# Fitting a nanobody to TonB from Leeuwenhoekiella

How does a binder grip a surface that is both oily and charged? This site on the energy transducer TonB from Leeuwenhoekiella mixes valines and phenylalanines with lysines and an exposed stretch of backbone. A partner has to cover the nonpolar groups while accommodating the charges and hydrogen-bonding atoms beside them.

Target sequence: MKKLFVIALLIFFGNTYAQEGITVSGNALSIREIPPVWPGCSGSEAEKKACFKKQLVNHVVTNFRFPEGYKKGTVKEPVIVDFVINEEGKPQILGVKGGTKPLQEEAKRNIMAIPQMTPGQAGGKPRAIKYSMPFTF

Starting nanobody (VHH): QVKLEESGGGLVQAGGSLRLSCAASGSIFSGAIMGWFRQAPGKEREFVADINSKTGNTYYADSVKGRFTIYRDNYKNTVYLQMNSLKPEDTAVYYCNAHYRIGGQEYWGQGTQVTVSS

This is the structural model for those sequences.
């Protein structure tokens, strides 16, 4: 018995990560994934997720620096950084595209400055969690 | 829903001053970058100035440095552009803009006309 309840519950889980333009990769619906925990975040799993989101946004906003000589308003194409928070809780770049090379380098520098976290988990084991993040200028 | 409402435009003589205001409604200010673009007839929209709502850092286009000052009032969710020593070349529709560094969300006001006569 069964079976239809599980399917119905899966329908209720919308894409909770789209608001920030951040895409979480992984099979969260089949195996309960626990996302990385940003230093200083605490509380319930929901509170830690909200704290992570807030801290990531704050990190990017406060640490971003335009390349020397950059003229604002001249590059409309976003830079997309694909990265992981690895099994040690550290950021690691998977790829970058869009924008200009100087802006790509700054976006990568910004991501690599993310502090080490408690790594994500799936099935009780540390797992790398993938992110795709657009930077706009 | 975020809405931006500009005010303060008008007609002014060269050498004069105006202050533009952009009031934001909705949950915009945490982490937003707010500022101004302008578009003269027959020209492309160009950046004027912005302010990072989290750090207070400001950035200006070269053409307005020393003449324009951008600042914000976090209590009123409002960004101001003080425009001094206005020139006929500053004549344009001025648009308020808000965006976040990540996520690609961007909001525009309807624009306010600034006309500087010689």
């Amino acid at each position: 018995m069964k079976k239809l309840f599980v399917i119905a519950l899966l329908i209720f889980f919308g894409n909770t990560y789209a608001q920030e333009g951040i895409t979480v990769s992984g099979n969260a619906l089949s195996i309960r994934e626990i996302p990385p925990v940003w230093p200083g975040c605490s509380g319930s799993e929901a509170e830690k997720k909200a704290c992570f989101k807030k801290q990531l946004v704050n990190h990017v906003v406060t640490n971003f620096r335009f390349p020397e000589g950059y003229k604002k308003g001249t590059v409309k194409e976003p830079v997309i950084v694909d990265f992981v928070i690895n099994e040690e809780g550290k950021p690691q770049i998977l790829g970058v595209k869009g924008g200009t090379k100087p802006l790509q380098e700054e976006a990568k520098r910004n991501i690599m400055a993310i502090p080490q976290m408690t790594p994500g988990q799936a099935g009780g084991k540390p797992r790398a969690i993938k992110y795709s993040m657009p930077f706009t200028f | 829903q975020v809405k931006l409402e500009e005010s303060g435009g008008g007609l002014v003589q060269a050498g004069g001053s105006l202050r533009l205001s952009c009031a934001a409604s909705g949950s915009i200010f945490s982490g937003a970058i707010m500022g101004w673009f302008r578009q003269a007839p027959g020209k492309e929209r160009e950046f004027v100035a912005d302010i990072n709502s989290k750090t207070g850092n400001t950035y200006y286009a070269d053409s307005v440095k020393g003449r324009f000052t951008i600042y914000r009032d976090n209590y009123k969710n409002t960004v101001y552009l003080q425009m001094n020593s206005l020139k006929p070349e500053d004549t344009a529709v001025y648009y308020c803009n808000a965006h976040y560094r990540i996520g690609g969300q961007e909001y525009w006001g309807q624009g306010t006309q600034v006309t500087v006569s010689s």

All structures and binding effects here are computed, and would need experiments to confirm them. Residues are numbered sequentially along each chain, not by an antibody scheme. Every swap is made in the nanobody, and each round is built on and compared with the best design so far.

## 1. What follows from changing aspartate 50 to glycine?

Asp50, in CDR2, lies against the target's Lys72 and forms a salt bridge with it. The swap brings a large predicted loss and is dropped. No reliable bound arrangement emerges with glycine, which has no side chain to offer the lysine, so the charge pair is probably an important anchor.

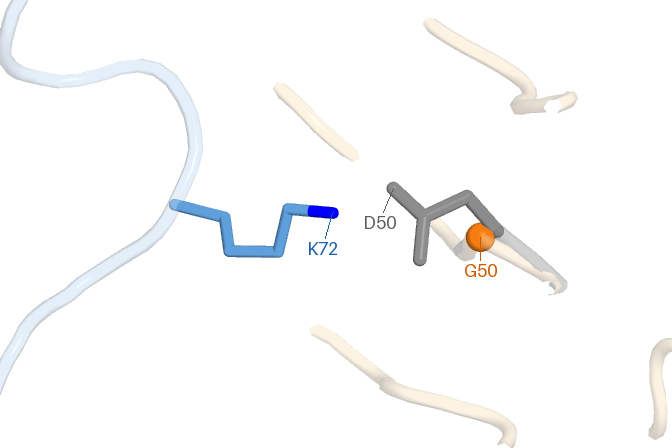
Aspartate 50 to glycine near the target's Lys72, with the variant laid onto the earlier pose; close-ups show the old side chain in gray, the new one in orange and target residues in blue. Each close-up shows one of several predicted models, with close polar atoms joined by dashes; the text counts only contacts that most of the models share.

## 2. How does arginine 101 to tyrosine fare?

In CDR3, Arg101 rests on the target's Val60, Phe64 and Phe66 and hydrogen-bonds to the backbone of Thr136, with its positive charge close to that of Lys72. The variant is predicted to bind more tightly and becomes the best design so far.

The pose shifts. Tyr101 covers the target's Val61, Phe64 and Phe66 and keeps the backbone pairing with Thr136. The binder's Tyr100 trades its own bond to Thr136 for contact with Val57, and Ile102 reaches the target's Leu56. An uncharged ring plausibly suits the phenylalanines in this pose, though the accompanying rearrangements may matter too.

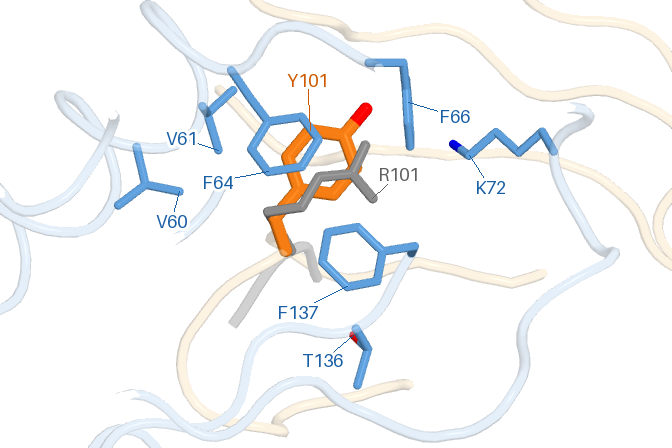
Arginine 101 to tyrosine, with the target's Val60, Val61, Phe64, Phe66, Lys72, Thr136 and Phe137.

## 3. What about lysine 54 to phenylalanine?

The binder's Lys54, in CDR2, now donates a hydrogen bond to the target's Asn58. Phenylalanine comes out far behind in the prediction, so lysine stays. The variant has no convincing docked position, perhaps because a rigid, nonpolar ring can neither make that bond nor bend to follow the helix surface.

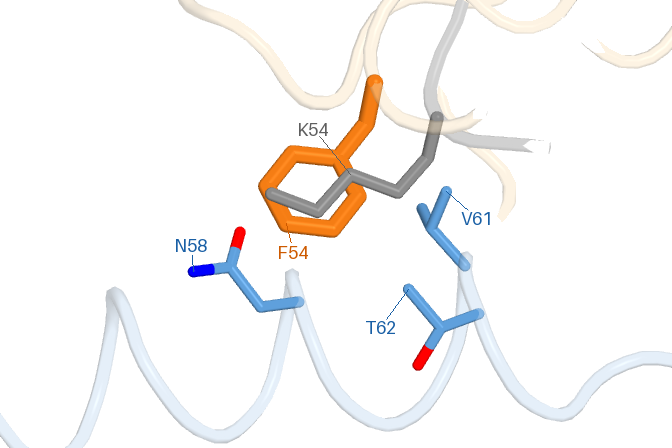
Lysine 54 to phenylalanine, with the target's Asn58, Val61 and Thr62.

## 4. Does tyrosine 59 to tryptophan make a difference?

Tyr59 of CDR2 sits against the target's Phe66 and Lys72. The swap is predicted to be harmless but brings no clear gain, and tyrosine is retained. Tryptophan touches the same residues, which suggests that either aromatic ring can do the job.

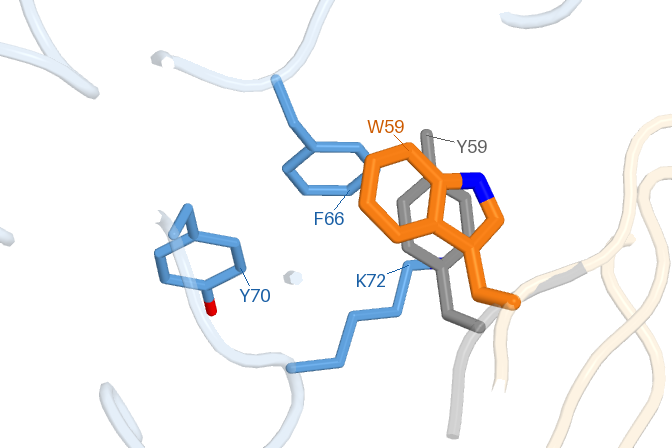
Tyrosine 59 to tryptophan, with the target's Phe66, Tyr70 and Lys72.

## 5. What is the effect of glycine 103 to arginine?

Gly103, in CDR3, makes a backbone-to-backbone hydrogen bond with the target's Pro134. With arginine the design is predicted to bind far more weakly, and glycine remains. No dependable complex is found. A long, charged side chain may be hard to fit where the two main chains come so close.

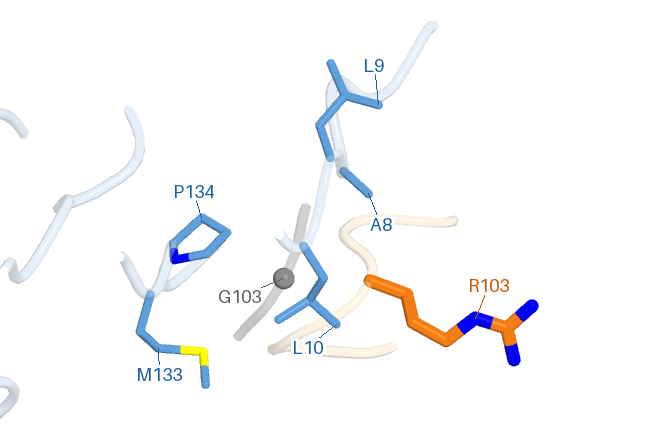
Glycine 103 to arginine, with the target's Ala8, Leu9, Leu10, Met133 and Pro134.

## 6. What does tyrosine 101 to alanine do?

Tyr101 covers the target's Val61, Phe64 and Phe66 while its backbone pairs with Thr136. The predicted loss is large, and the swap is discarded. The alanine variant lacks a well-defined pose. Its backbone could in principle still pair, so the likely trouble is that a methyl group leaves the nonpolar patch uncovered.

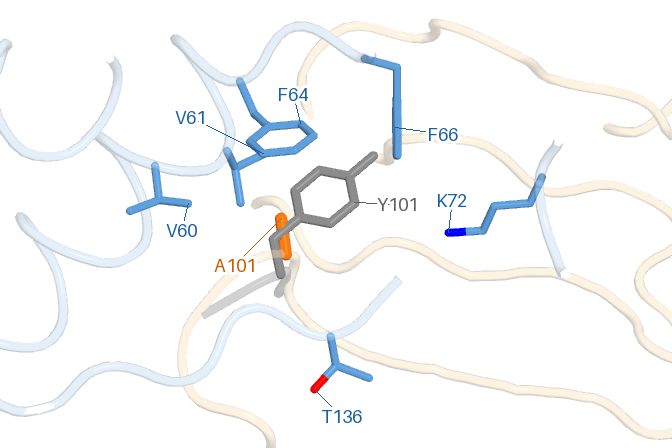
Tyrosine 101 to alanine, with the target's Val60, Val61, Phe64, Phe66, Lys72 and Thr136.

## 7. And tyrosine 101 to aspartate?

The same ring on the target's Val61, Phe64 and Phe66 gives way to an acid, with the target's Lys72 nearby. This is predicted to be very harmful, so tyrosine stays. Again no trustworthy pose appears. Aspartate is short and costly to strip of water, which probably outweighs any attraction to the lysine.

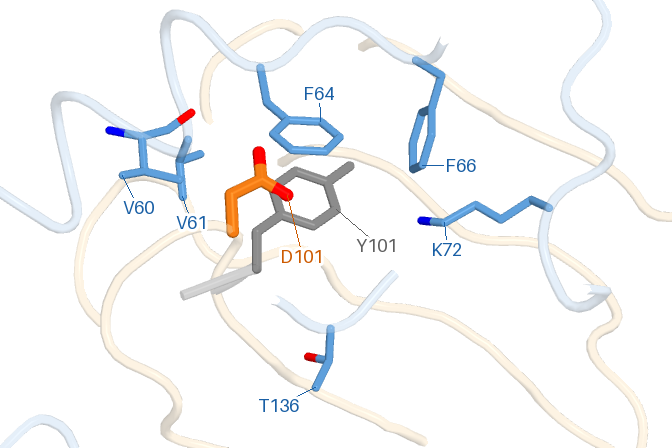
Tyrosine 101 to aspartate, with the variant laid onto the earlier pose beside the target's Val60, Val61, Phe64, Phe66, Lys72 and Thr136.

## 8. How do phenylalanine 29 to isoleucine and glutamine 105 to glutamate fare together?

Neither Phe29 in CDR1 nor Gln105 in CDR3 has a lasting contact with the target. The pair comes out ahead in the prediction, and both swaps are carried forward.

Ile29 settles on the target's Lys53 and Val57, while Glu105 forms a salt bridge with that same lysine. The binder's Thr55 also meets the target's Thr62, and Ile102 leaves Val57. A lysine offers both a greasy stem and a charged tip, and the new residues appear to serve one each. Because they arrive together, neither can be credited alone.

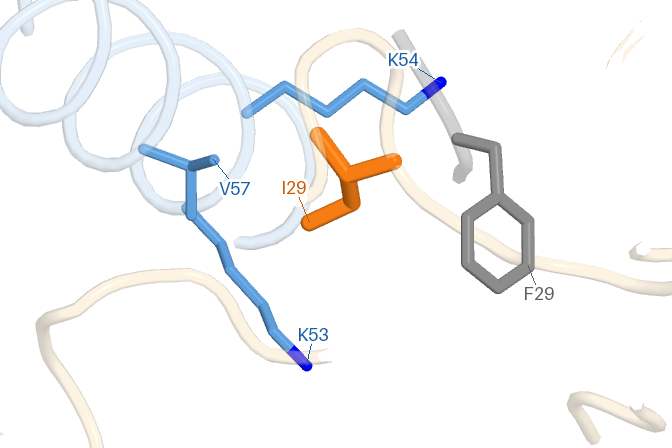
Phenylalanine 29 to isoleucine, with the old binder laid onto the new pose beside the target's Lys53, Lys54 and Val57.

## 9. What happens with tyrosine 100 to arginine?

Tyr100 in CDR3 leans on the target's Val57. The variant is predicted to bind more weakly and is set aside. Arginine still touches Val57, as Ile102 now does, but the binder's Ile29 loses its hold on Lys53 and Val57, and the Glu105 salt bridge disappears. A new positive charge near the target's Lys53 may unsettle this corner of the interface.

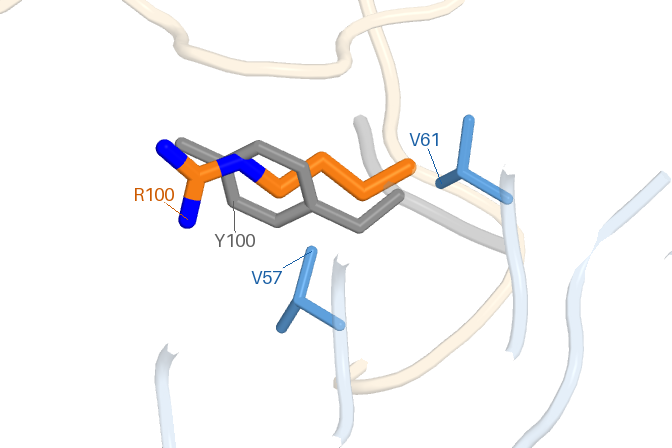
Tyrosine 100 to arginine, with the target's Val57 and Val61.

## 10. Where does tyrosine 101 to arginine lead?

This reverses round 2, now with Ile29 and Glu105 present, removing the ring from the target's Val61, Phe64 and Phe66. The result is a predicted gain, and the arginine version becomes the best design so far.

Arg101 lies across the target's Val60, Phe64 and Phe66, keeps the backbone pairing with Thr136 and adds a further hydrogen bond to that backbone. The binder's His99 also comes to rest on Thr136. These contacts may offset the like charge of the target's Lys72. Yet arginine had the same contacts in round 2, so they do not explain the reversal; the preference seems to depend on the rest of the binder.

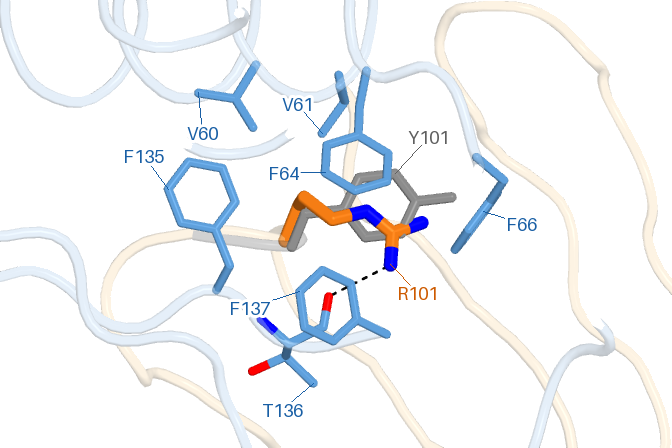
Tyrosine 101 to arginine, with the target's Val60, Val61, Phe64, Phe66, Phe135, Thr136 and Phe137.

## 11. What comes of glycine 104 to methionine?

Gly104 in CDR3 only grazes the target's Pro134. Methionine comes out behind in the prediction and is not kept. It does lie against Pro134, so the contacts do not account for the loss. The loop may rely on the backbone freedom of glycine.

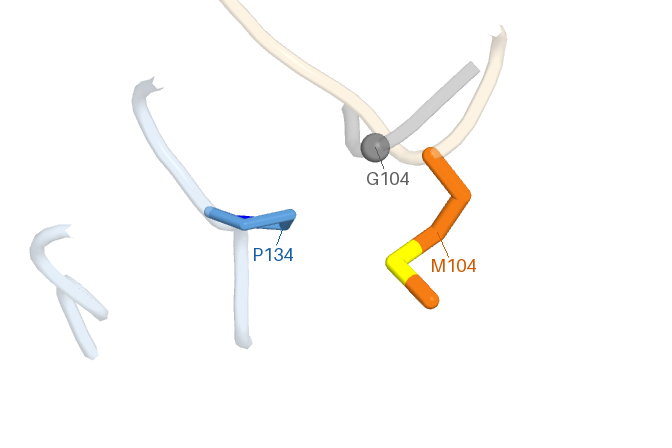
Glycine 104 to methionine, with the target's Pro134.

## 12. How does the design respond to histidine 99 to lysine?

His99, in CDR3, rests on the target's Thr136. Predicted binding is much weaker with lysine, so histidine stays.

Lys99 touches the target's Phe137 instead. Some contacts appear elsewhere, including a backbone bond from the binder's Tyr100 to Thr136, but in CDR1 Ile29 leaves the target's Lys53 and Lys54, and Ile33 leaves Val61. The compact ring may help seat the nanobody in a way a long, charged chain cannot.

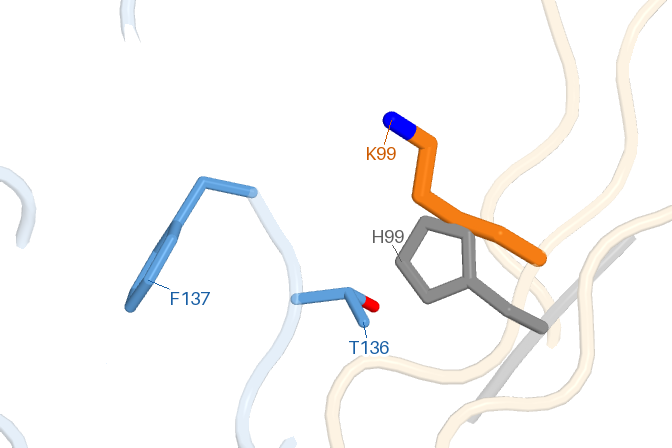
Histidine 99 to lysine, with the target's Thr136 and Phe137.

## 13. What about histidine 99 to serine?

Here the ring against the target's Thr136 is exchanged for a small hydroxyl group. The predicted loss is large, and the swap is dropped. Serine yields no reliable pose. With both a longer and a shorter polar residue faring badly, the shape of histidine seems to matter.

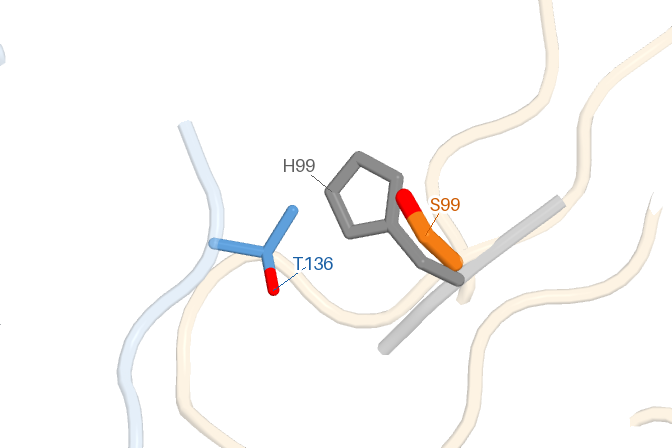
Histidine 99 to serine, with the variant laid onto the earlier pose beside the target's Thr136.

## 14. What does arginine 101 to proline change?

Arg101 spans the target's Val60, Phe64 and Phe66 and bonds to the Thr136 backbone. Proline comes out far behind in the prediction, leaving arginine in place.

In a shifted pose, Pro101 touches the target's Val61 and Phe64 and keeps a backbone bond to Thr136, but misses Phe66. Despite new hydrogen bonds from the binder's Tyr59 and His99, CDR1 loses contact with the target's Lys53, Lys54 and Val61. Like alanine and aspartate, proline is probably too short to span the patch.

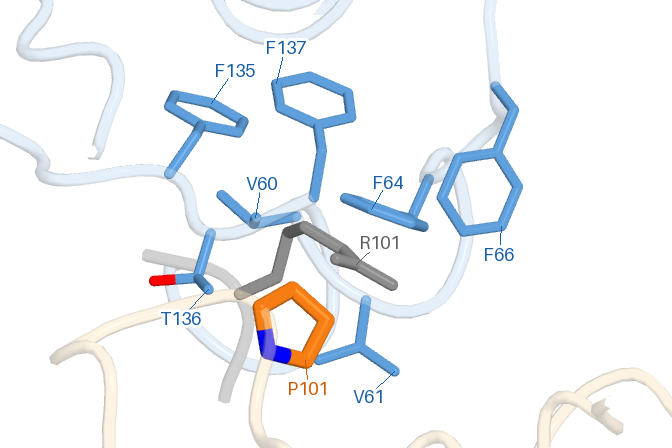
Arginine 101 to proline, with the target's Val60, Val61, Phe64, Phe66, Phe135, Thr136 and Phe137.

## 15. How does glycine 103 to leucine fare?

Gly103 meets the target through its backbone bond with Pro134. The swap is predicted to be harmful, and glycine is kept. Leucine preserves that bond and adds contact with the target's Lys53 and Val57, so missing contacts are not the explanation. Taken with arginine in round 5, this suggests that a bulky side chain strains the loop here.

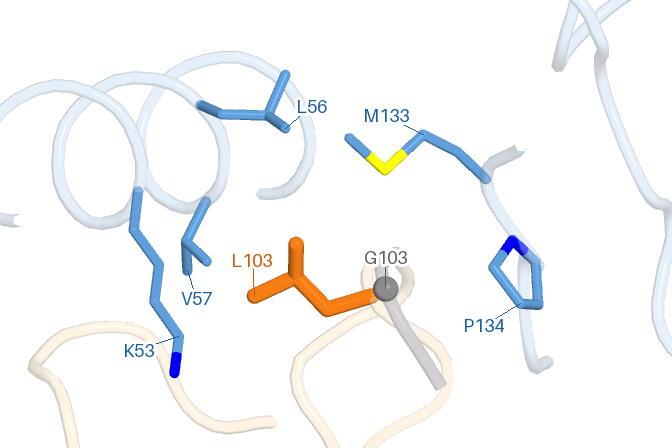
Glycine 103 to leucine, with the target's Lys53, Leu56, Val57, Met133 and Pro134.

## 16. What follows from asparagine 52 to aspartate?

Asn52 in CDR2 hydrogen-bonds to the backbone of the target's Val61. The variant is predicted to bind far more weakly and is discarded. No convincing complex emerges. Although the two side chains are nearly the same shape, aspartate cannot donate a hydrogen bond and probably leaves a negative charge facing a carbonyl oxygen.

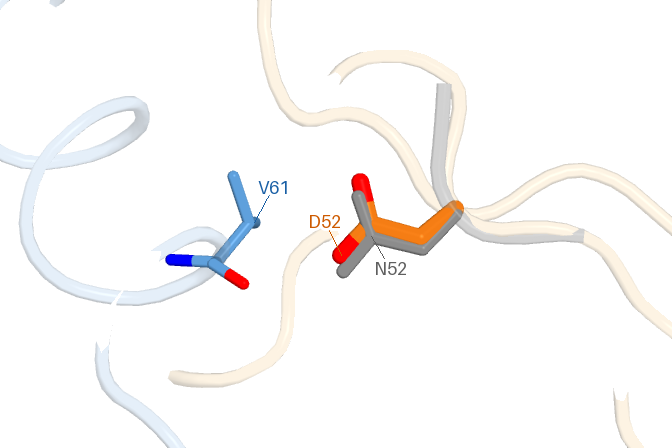
Asparagine 52 to aspartate, with the variant laid onto the earlier pose beside the target's Val61.

## 17. What is the effect of lysine 54 to asparagine?

At this stage the binder's Lys54 lies along the target's Asn58 and Val61. Asparagine brings a predicted loss, so lysine stays.

Asn54 hydrogen-bonds to Asn58 and still touches Val61. The binder's Tyr100 and Ile102 gain contacts, but His99 comes off the target's Thr136. No single contact clearly explains the result; lysine may offer a mix of reach, flexibility and polarity that both asparagine and phenylalanine lack.

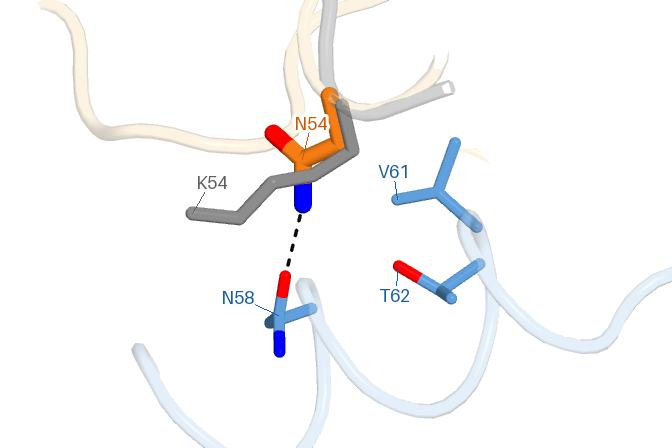
Lysine 54 to asparagine, with the target's Asn58, Val61 and Thr62.

## Which design comes out best overall?

The design from round 10 leads, and it is predicted to bind far more tightly than the starting nanobody, with a confidently modelled interface. It differs from the start only by phenylalanine 29 to isoleucine and glutamine 105 to glutamate, since position 101 returns to arginine.

Final nanobody: QVKLEESGGGLVQAGGSLRLSCAASGSIISGAIMGWFRQAPGKEREFVADINSKTGNTYYADSVKGRFTIYRDNYKNTVYLQMNSLKPEDTAVYYCNAHYRIGGEEYWGQGTQVTVSS

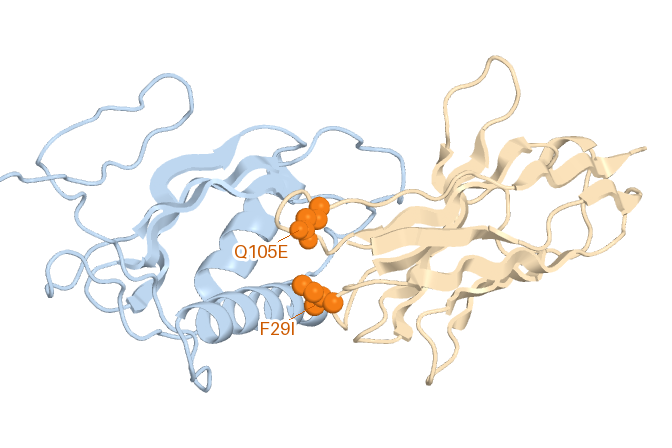
The whole final complex, with the target in pale blue, the binder in pale orange and the side chains that differ from the start as orange spheres.

## What does this target want from a binder?

At the center, the predictions favor a large side chain at binder position 101 that reaches the target's Phe64 and Phe66: arginine in the final setting, tyrosine in the earlier one. Beside it, Ile102 covers the target's Leu56, Val60, Met133 and Phe135, while the CDR3 backbone pairs with Pro134 and Thr136. Histidine is preferred at 99, tyrosine at 100, and glycine at 103 and 104.

Around that center, they favor acids facing the target's lysines. The binder's Asp50 pairs with Lys72, and Glu105, favored jointly with the nonpolar Ile29, pairs with Lys53. Framework residues Glu44 and Asp62 meet the target's Lys76 and Lys71, though neither is tested by a swap. In CDR2, position 52 appears to need a hydrogen-bond donor, 54 does best with lysine, and 59 accepts tyrosine or tryptophan.

The predictions argue against short residues at 101, bulk in place of the two glycines, new positive charges at 99, 100 or 103, and removing the acid at 50. An acid is also disfavored where it faces backbone or a nonpolar patch, as at 52 and 101, however many lysines the target carries.